Swapping side chains in a minibinder against ThiQ

A phenylalanine on a short helix marked the site studied here, with a loop carrying proline, histidine and methionine close by. The target was ThiQ, the ATP-binding protein of a thiamine importer from Pseudomonadota, and the binder was a three-helix miniprotein of 68 residues. All structures and changes in binding below were computed, and none was measured.

Target sequence: MNKSLILKDVCILRDGKPLIEVDHIIQAGDTLTVMGPSGVGKSTLLAFITGTLSSAFTGMGQILLDGENITQRPSHARHIGILFQDDLLFPHMSVGANLAFGMPTGGTKSERRAKIEAGLRDVGLDDFADRDPATLSGGQKARVALMRMLLSNPRALLLDEAFSRLDAEMRAQVRDLVFRTAKERELPVLMVTHDAEDAKAAGGEVIELENLSQT

Starting binder: DPDRNPSEEERKLLTKLIKEYYPLFYILWQLQGSVRIPKGITKEEFIELAINFLRDQGFISDVLKRLR

Backbone model:
Amino acid sequence: MNKSLILKDVCILRDGKPLIEVDHIIQAGDTLTVMGPSGVGKSTLLAFITGTLSSAFTGMGQILLDGENITQRPSHARHIGILFQDDLLFPHMSVGANLAFGMPTGGTKSERRAKIEAGLRDVGLDDFADRDPATLSGGQKARVALMRMLLSNPRALLLDEAFSRLDAEMRAQVRDLVFRTAKERELPVLMVTHDAEDAKAAGGEVIELENLSQT
Amino acid sequence: DPDRNPSEEERKLLTKLIKEYYPLFYILWQLQGSVRIPKGITKEEFIELAINFLRDQGFISDVLKRLR
């Protein structure tokens, strides 16, 4: 009922100067796209939302997830999934082990293996659990990273230039998968990108950030 | 029986891996919450936490095979 990500009067400062100001409501299944030049601090906004903001910055305002104020919660208790530009797969772990890294603790080994296998089927990687990540295409790595994040049972998705390293064909496929998944799971999405095609594919509201800092 | 304690030599290999990928372990755990990272943890304590995680998940043997 209250499935949303709300950025209420959010302001991020560096050295007392505002860098970013955002106030928006992102409903379940909808995407807010944040665009702007490199160096405007788009990743800093995501760090504030995830609770990983560097002490070099001051975050003000409130973050509400499903009606609950999570602004002061530690990052591990916020239930926010994030996809980065780099897929961040452990090369010395199998695909299945990489997925397990995102799973909550508990369950038997066979129960956990079954969840891993089901997750891989959901992203079109049937029977990949024992594969070496080095054998995967960029698009396949992105699907593994997506499922690893989804296995943590997130209540919101953040996309940090998540498609920028994929060629056009793979980018279209992975984008479709991500946004379709967000709608099916009723997840609000905040996407940071400088690619207009990413914004078009996502639909929804687009805001453009301006450099607010002064030298 | 499913959890195996790695040997001293195996622990050296795992330690090398964990040191190499320390930022990745840290950021994924911080975000996904599968392992809580205590405030003020030393590198040595972090390595032990990571080895215990791999053991508890049943991945020690698979990781060691790939480290060769």

In the starting model, the binder's first helix ran from target H92 past F90 and F101 to I82 and F84. Its second helix also met target F101, and its third lay along the target stretch from H92 to A100. Each variant was built on, and compared with, the best design so far, called the parent.

R36H, in the loop after the first helix, left predicted binding about the same. The arginine had rested against target H76, and the histidine kept that contact and added a hydrogen bond to it. The extra bond brought no evident benefit, so the parent stayed.

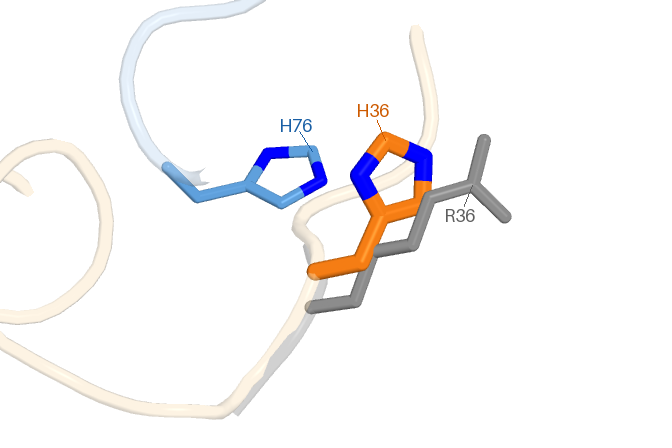
R36H beside target H76, with the old side chain in gray, the new one in orange and target residues in blue. Dashes in these pictures mark polar contacts in a single prediction; the text follows the consensus of the predictions, so the two can differ.

F53V+R66L underperformed in silico. Binder F53, on the second helix, had touched target F101, while R66, on the third, had lain across target H92, M93 and S94 and hydrogen-bonded to the backbone of D130. Shorter side chains might have fallen short at either site, but the variant could not be placed reliably on the target, and neither swap could be singled out.

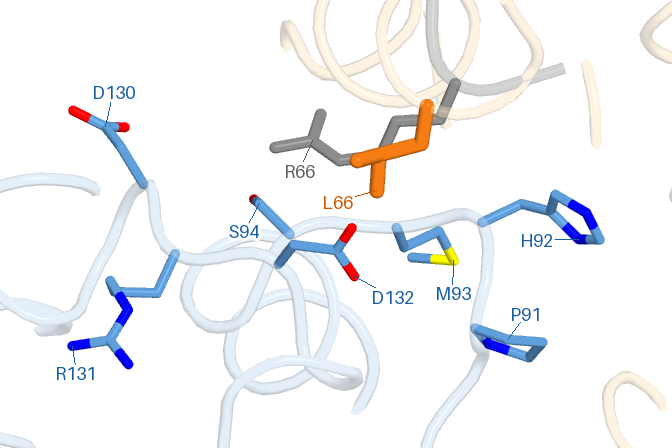
R66L with target H92, M93, S94 and D130.

L31Q, near the end of the first helix, gave a predicted gain and became the parent. The leucine had sat among target T50, T52, I82 and F84. The glutamine instead met target G81 and hydrogen-bonded to the backbone of I82, while neighboring binder Q32 gained bonds to the backbone of target F101 and M103. Binder Q30 and S34 lost bonds to the target backbone in exchange. An amide can pair with main-chain groups as leucine cannot, which may have suited this partly polar spot.

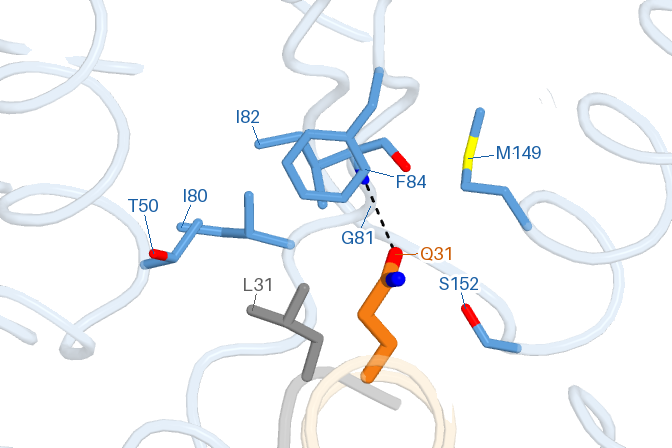
L31Q among target T50, G81, I82 and F84.

With R36E, the design was predicted to bind more weakly. In the new parent the arginine both touched target H76 and hydrogen-bonded to it, and the glutamate kept only the touch. Binder Q32 and S34 also lost contacts with the target loop from M103 to T105, so the cost may have arisen partly outside position 36.

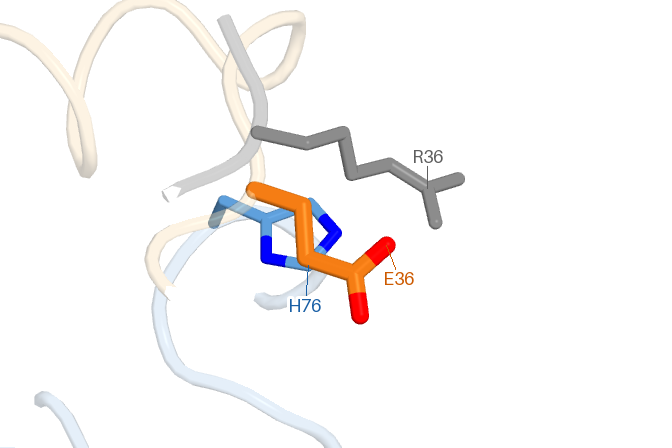
R36E next to target H76.

F59E, on the third helix, brought a predicted loss. The phenylalanine had covered target A97 and A100, whereas the glutamate reached only A97. Alanine methyl groups offer a carboxylate nothing to replace the water it sheds, a likely reason for the poorer fit.

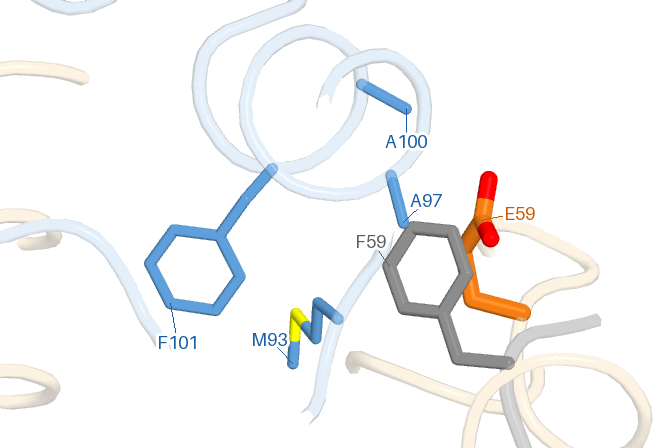
F59E with target M93, A97, A100 and F101.

Q30M+R66L underperformed by a wide margin in silico. On the first helix, the methionine kept the glutamine's contact with target S75 and added a main-chain bond to H76. The leucine at binder position 66 still met target H92 and M93 but no longer S94, and contacts with the target's M103 to T105 loop fell away. Both variants containing R66L had now fared poorly, though neither isolated it.

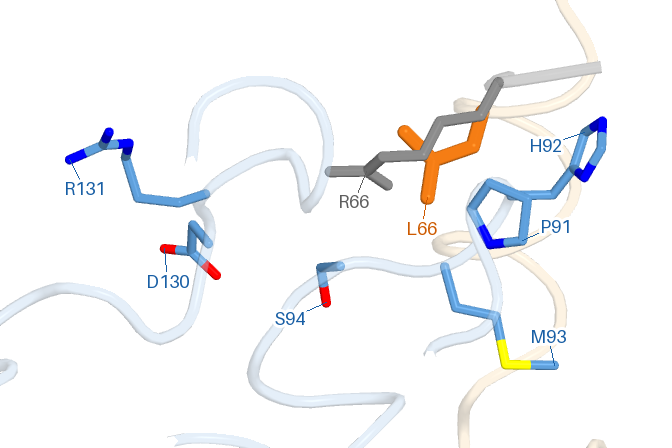
R66L beside target P91, H92, M93 and S94.

G33Q, just past the first helix, was predicted to weaken binding. The glycine had only grazed target H76, and the glutamine did little more than brush H76, H79 and S152. Binder Q31 lost its bond to the backbone of target I82, suggesting that the larger residue disturbed its neighbors without gaining a real hold of its own.

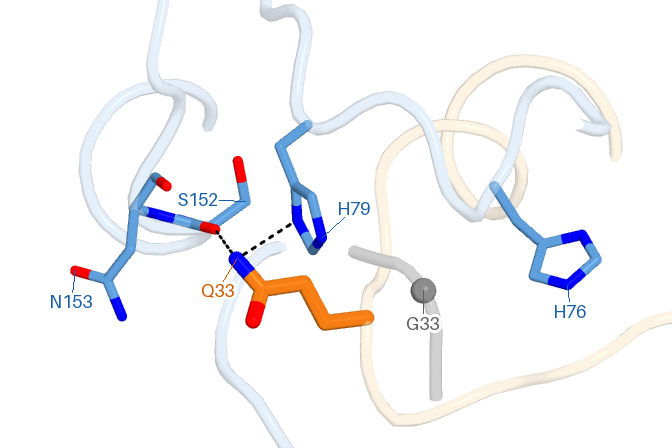
G33Q near target H76, H79 and S152.

R66E produced a large predicted loss. Where the arginine had spanned target H92, M93 and S94, the glutamate touched only H92, and binder Q31 and Q32 lost their bonds to the target backbone. A shorter, negative side chain was probably a poor match for a patch bordered by target D130.

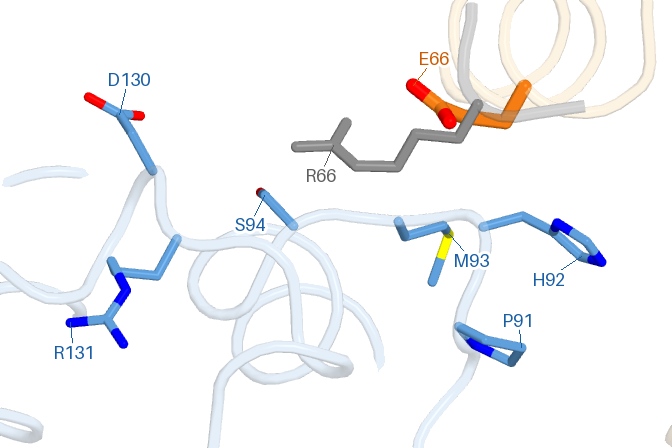
R66E with target H92, M93, S94 and D130.

The L24I variant was predicted to bind far more weakly. Both side chains sat on the first helix against target L88 and F90, so the direct contacts did not explain the result. Farther along, binder Q31 and Q32 again lost their bonds to the target backbone. Isoleucine branches closer to the main chain than leucine does, and may have changed how the helix settled on the surface.

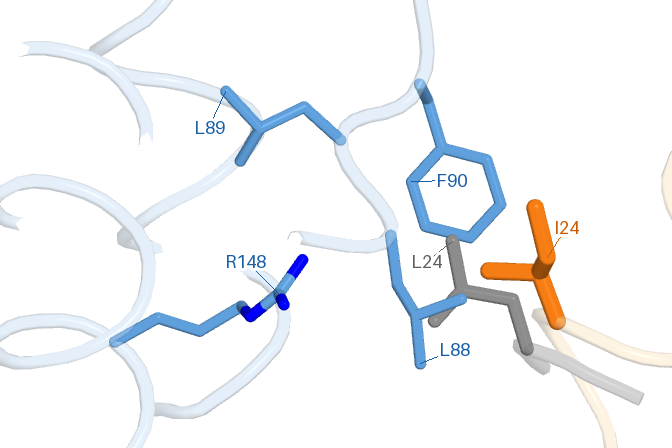
L24I against target L88 and F90.

I27W+V63S led to a steep predicted loss. Binder I27, on the first helix, had leaned on target F84, and V63, on the third, on target M93. No dependable model of the bound variant emerged. Crowding by the tryptophan and loss of nonpolar contact at the serine were both plausible, but their effects could not be separated.

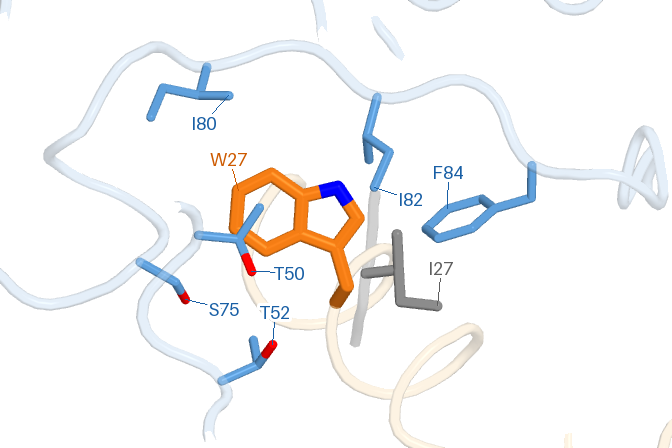
I27W among target T50, T52, I82 and F84.

F59M came out level with the parent in silico and was not kept. The methionine retained the phenylalanine's contacts with target A97 and A100 and reached M93 and F101 as well. The cost of ordering a flexible side chain, or the loss of the bond between binder Q31 and target I82, may have offset the wider coverage.

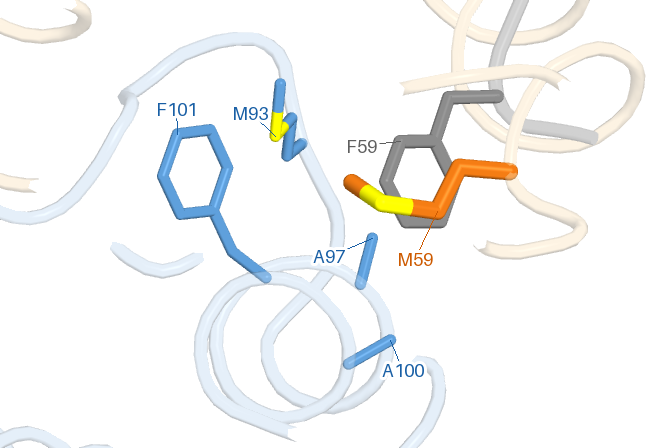
F59M with target M93, A97, A100 and F101.

F59I was predicted to bind far more tightly and became the parent. The isoleucine extended the contact from target A97 and A100 to M93 and F101. Elsewhere, binder D3, Y21 and Q30 picked up target K109, H92 and T52, respectively, while some contacts with the M103 to T105 loop disappeared. Methionine had reached the same residues from position 59 without a gain, so the difference probably lay in shape, with a compact, less flexible side chain fitting this nonpolar patch more snugly.

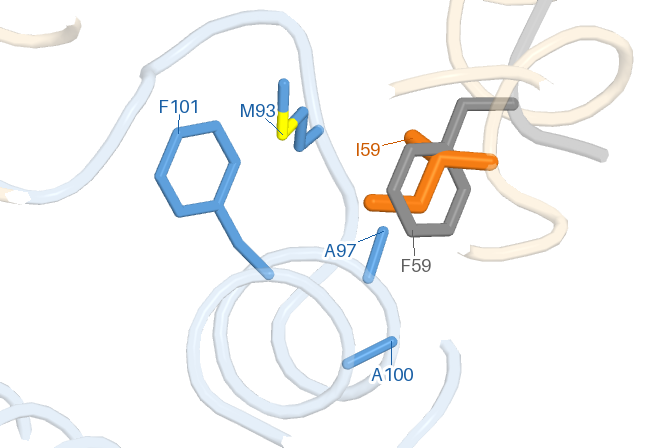
F59I with target M93, A97, A100 and F101.

R36E, repeated on this parent, made no appreciable difference to predicted binding and was left behind. Arginine and glutamate both simply rested against target H76. This time the arginine had no hydrogen bond to lose and no other contacts changed, which may explain why the same swap was now tolerated.

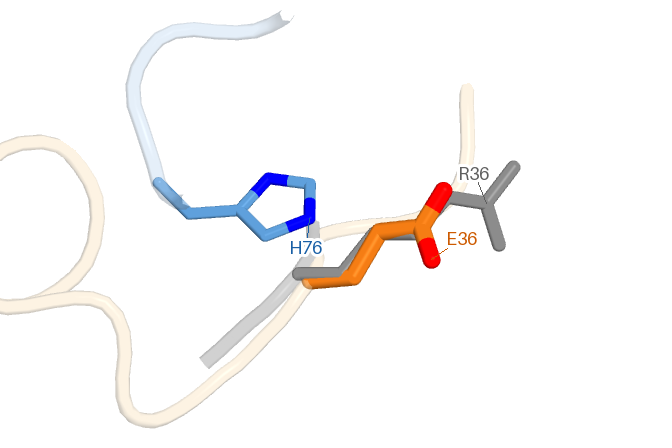
R36E alongside target H76.

R66E, also repeated, underperformed heavily in silico. The arginine had covered target H92, M93 and S94 and bonded to the backbone of D130. The glutamate kept only H92 and brought its negative charge close to target D132. Large losses on two different parents suggested that this position depended on arginine's reach, its positive charge or both.

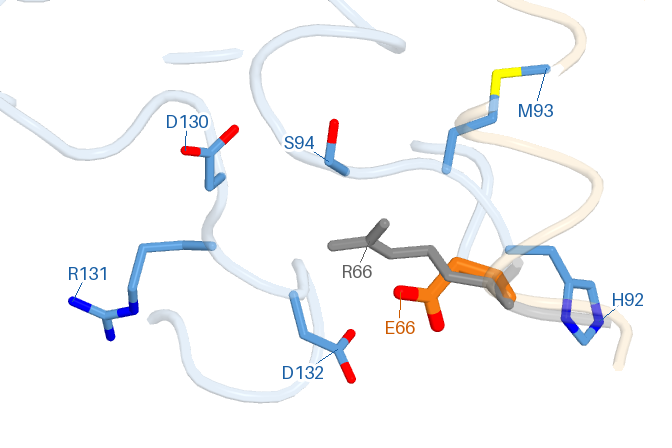
R66E with target H92, M93, S94, D130 and D132.

L17Y+W29L outperformed the parent in silico, and both first-helix swaps were carried forward. Binder L17 had touched only target H92, but the tyrosine spread over P91, H92 and M93 and hydrogen-bonded to the backbone of P91. At position 29, leucine preserved the tryptophan's contact with target F101. Nearby, binder F25 traded target F101 for M93, and Q32 gained a bond to the backbone of target I82. The tyrosine's ring and hydroxyl offered a tempting explanation, but neither swap was tested alone.

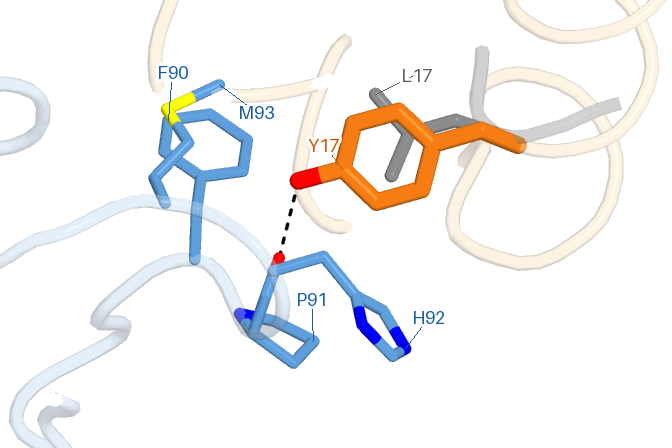
L17Y beside target F90, P91, H92 and M93.

Predicted binding held steady with Q57R, on the second helix, and the parent was retained. The glutamine had hydrogen-bonded to target T105 and to the backbone of A100 and M103. The arginine kept the M103 bond and lay against F101 and T105, apparently an even exchange of polar bonds for surface contact.

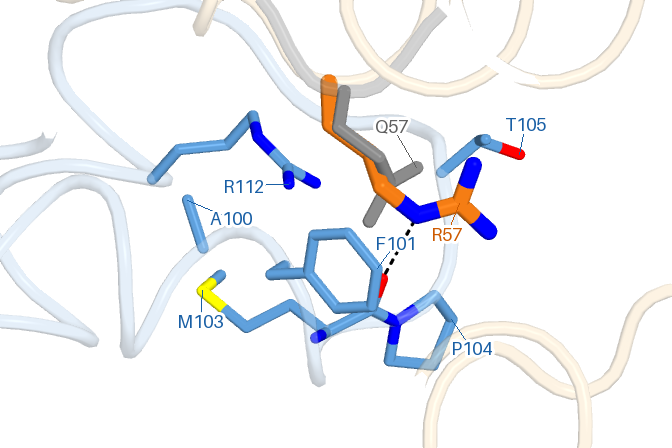
Q57R with target A100, F101, M103 and T105.

G33A was neutral in silico and was not adopted. The glycine had skimmed target H76, and the alanine came only lightly against H76 and H79. Set beside the earlier glutamine, this hinted that the binder loop accepted a small side chain more readily than a long one, although the parents differed.

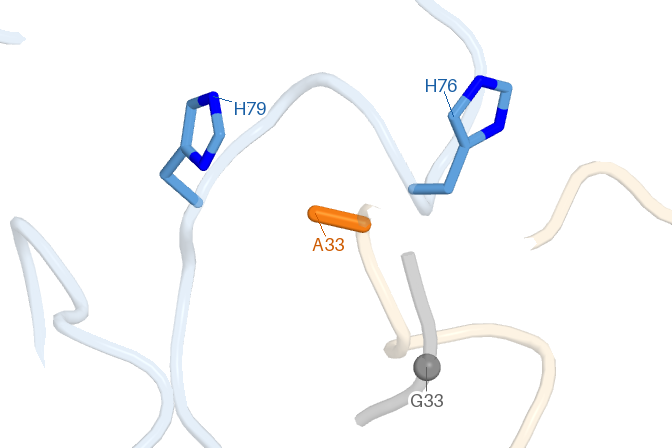
G33A near target H76 and H79, with the old binder laid onto the new pose.

Q32I, at the end of the first helix, yielded neither a predicted gain nor a loss, so the glutamine stayed. It had bonded to the backbone of target I82 and touched F101 and M149, whereas the isoleucine met G102 and R148. Those new contacts, and a bond from the backbone of binder Q30 to target S75, may have made up for what was lost.

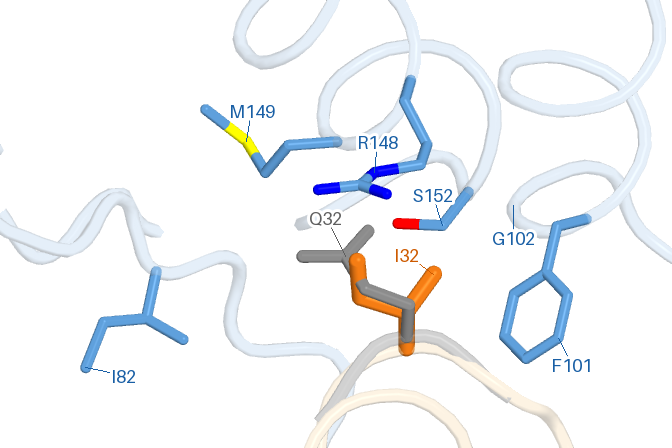
Q32I among target I82, F101, G102, R148 and M149.

The best design overall carried L17Y+W29L+L31Q+F59I. It was predicted to bind far more tightly than the start, and its interface was modelled with confidence.

Final binder: DPDRNPSEEERKLLTKYIKEYYPLFYILLQQQGSVRIPKGITKEEFIELAINFLRDQGIISDVLKRLR

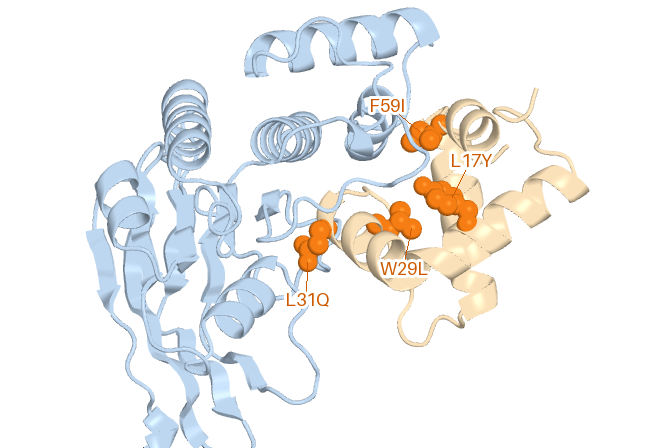
The whole final complex, with the target in pale blue, the binder in pale orange and the side chains that differ from the start as orange spheres.

Taken together, the predictions favored a binder that covered target L88, F90, M93 and F101 with well-shaped nonpolar side chains and met the surrounding backbone with polar ones. The clearest binder preferences were isoleucine at 59, against target M93, A97, A100 and F101; leucine at 24, over target L88 and F90; and arginine at 66, across target H92 to S94. Glutamine was preferred to leucine at binder position 31, beside target I82, although its backbone bond did not persist in the final model. Tyrosine at 17 and leucine at 29 were favored as a pair.

Binder positions 32, 57 and, depending on the parent, 36 had some latitude. The predictions argued against glutamate at 59 or 66, glutamine at 33 and the combinations F53V+R66L, Q30M+R66L and I27W+V63S. They also argued against treating nonpolar residues as interchangeable, since isoleucine brought a large predicted gain at 59 and a large predicted loss at 24.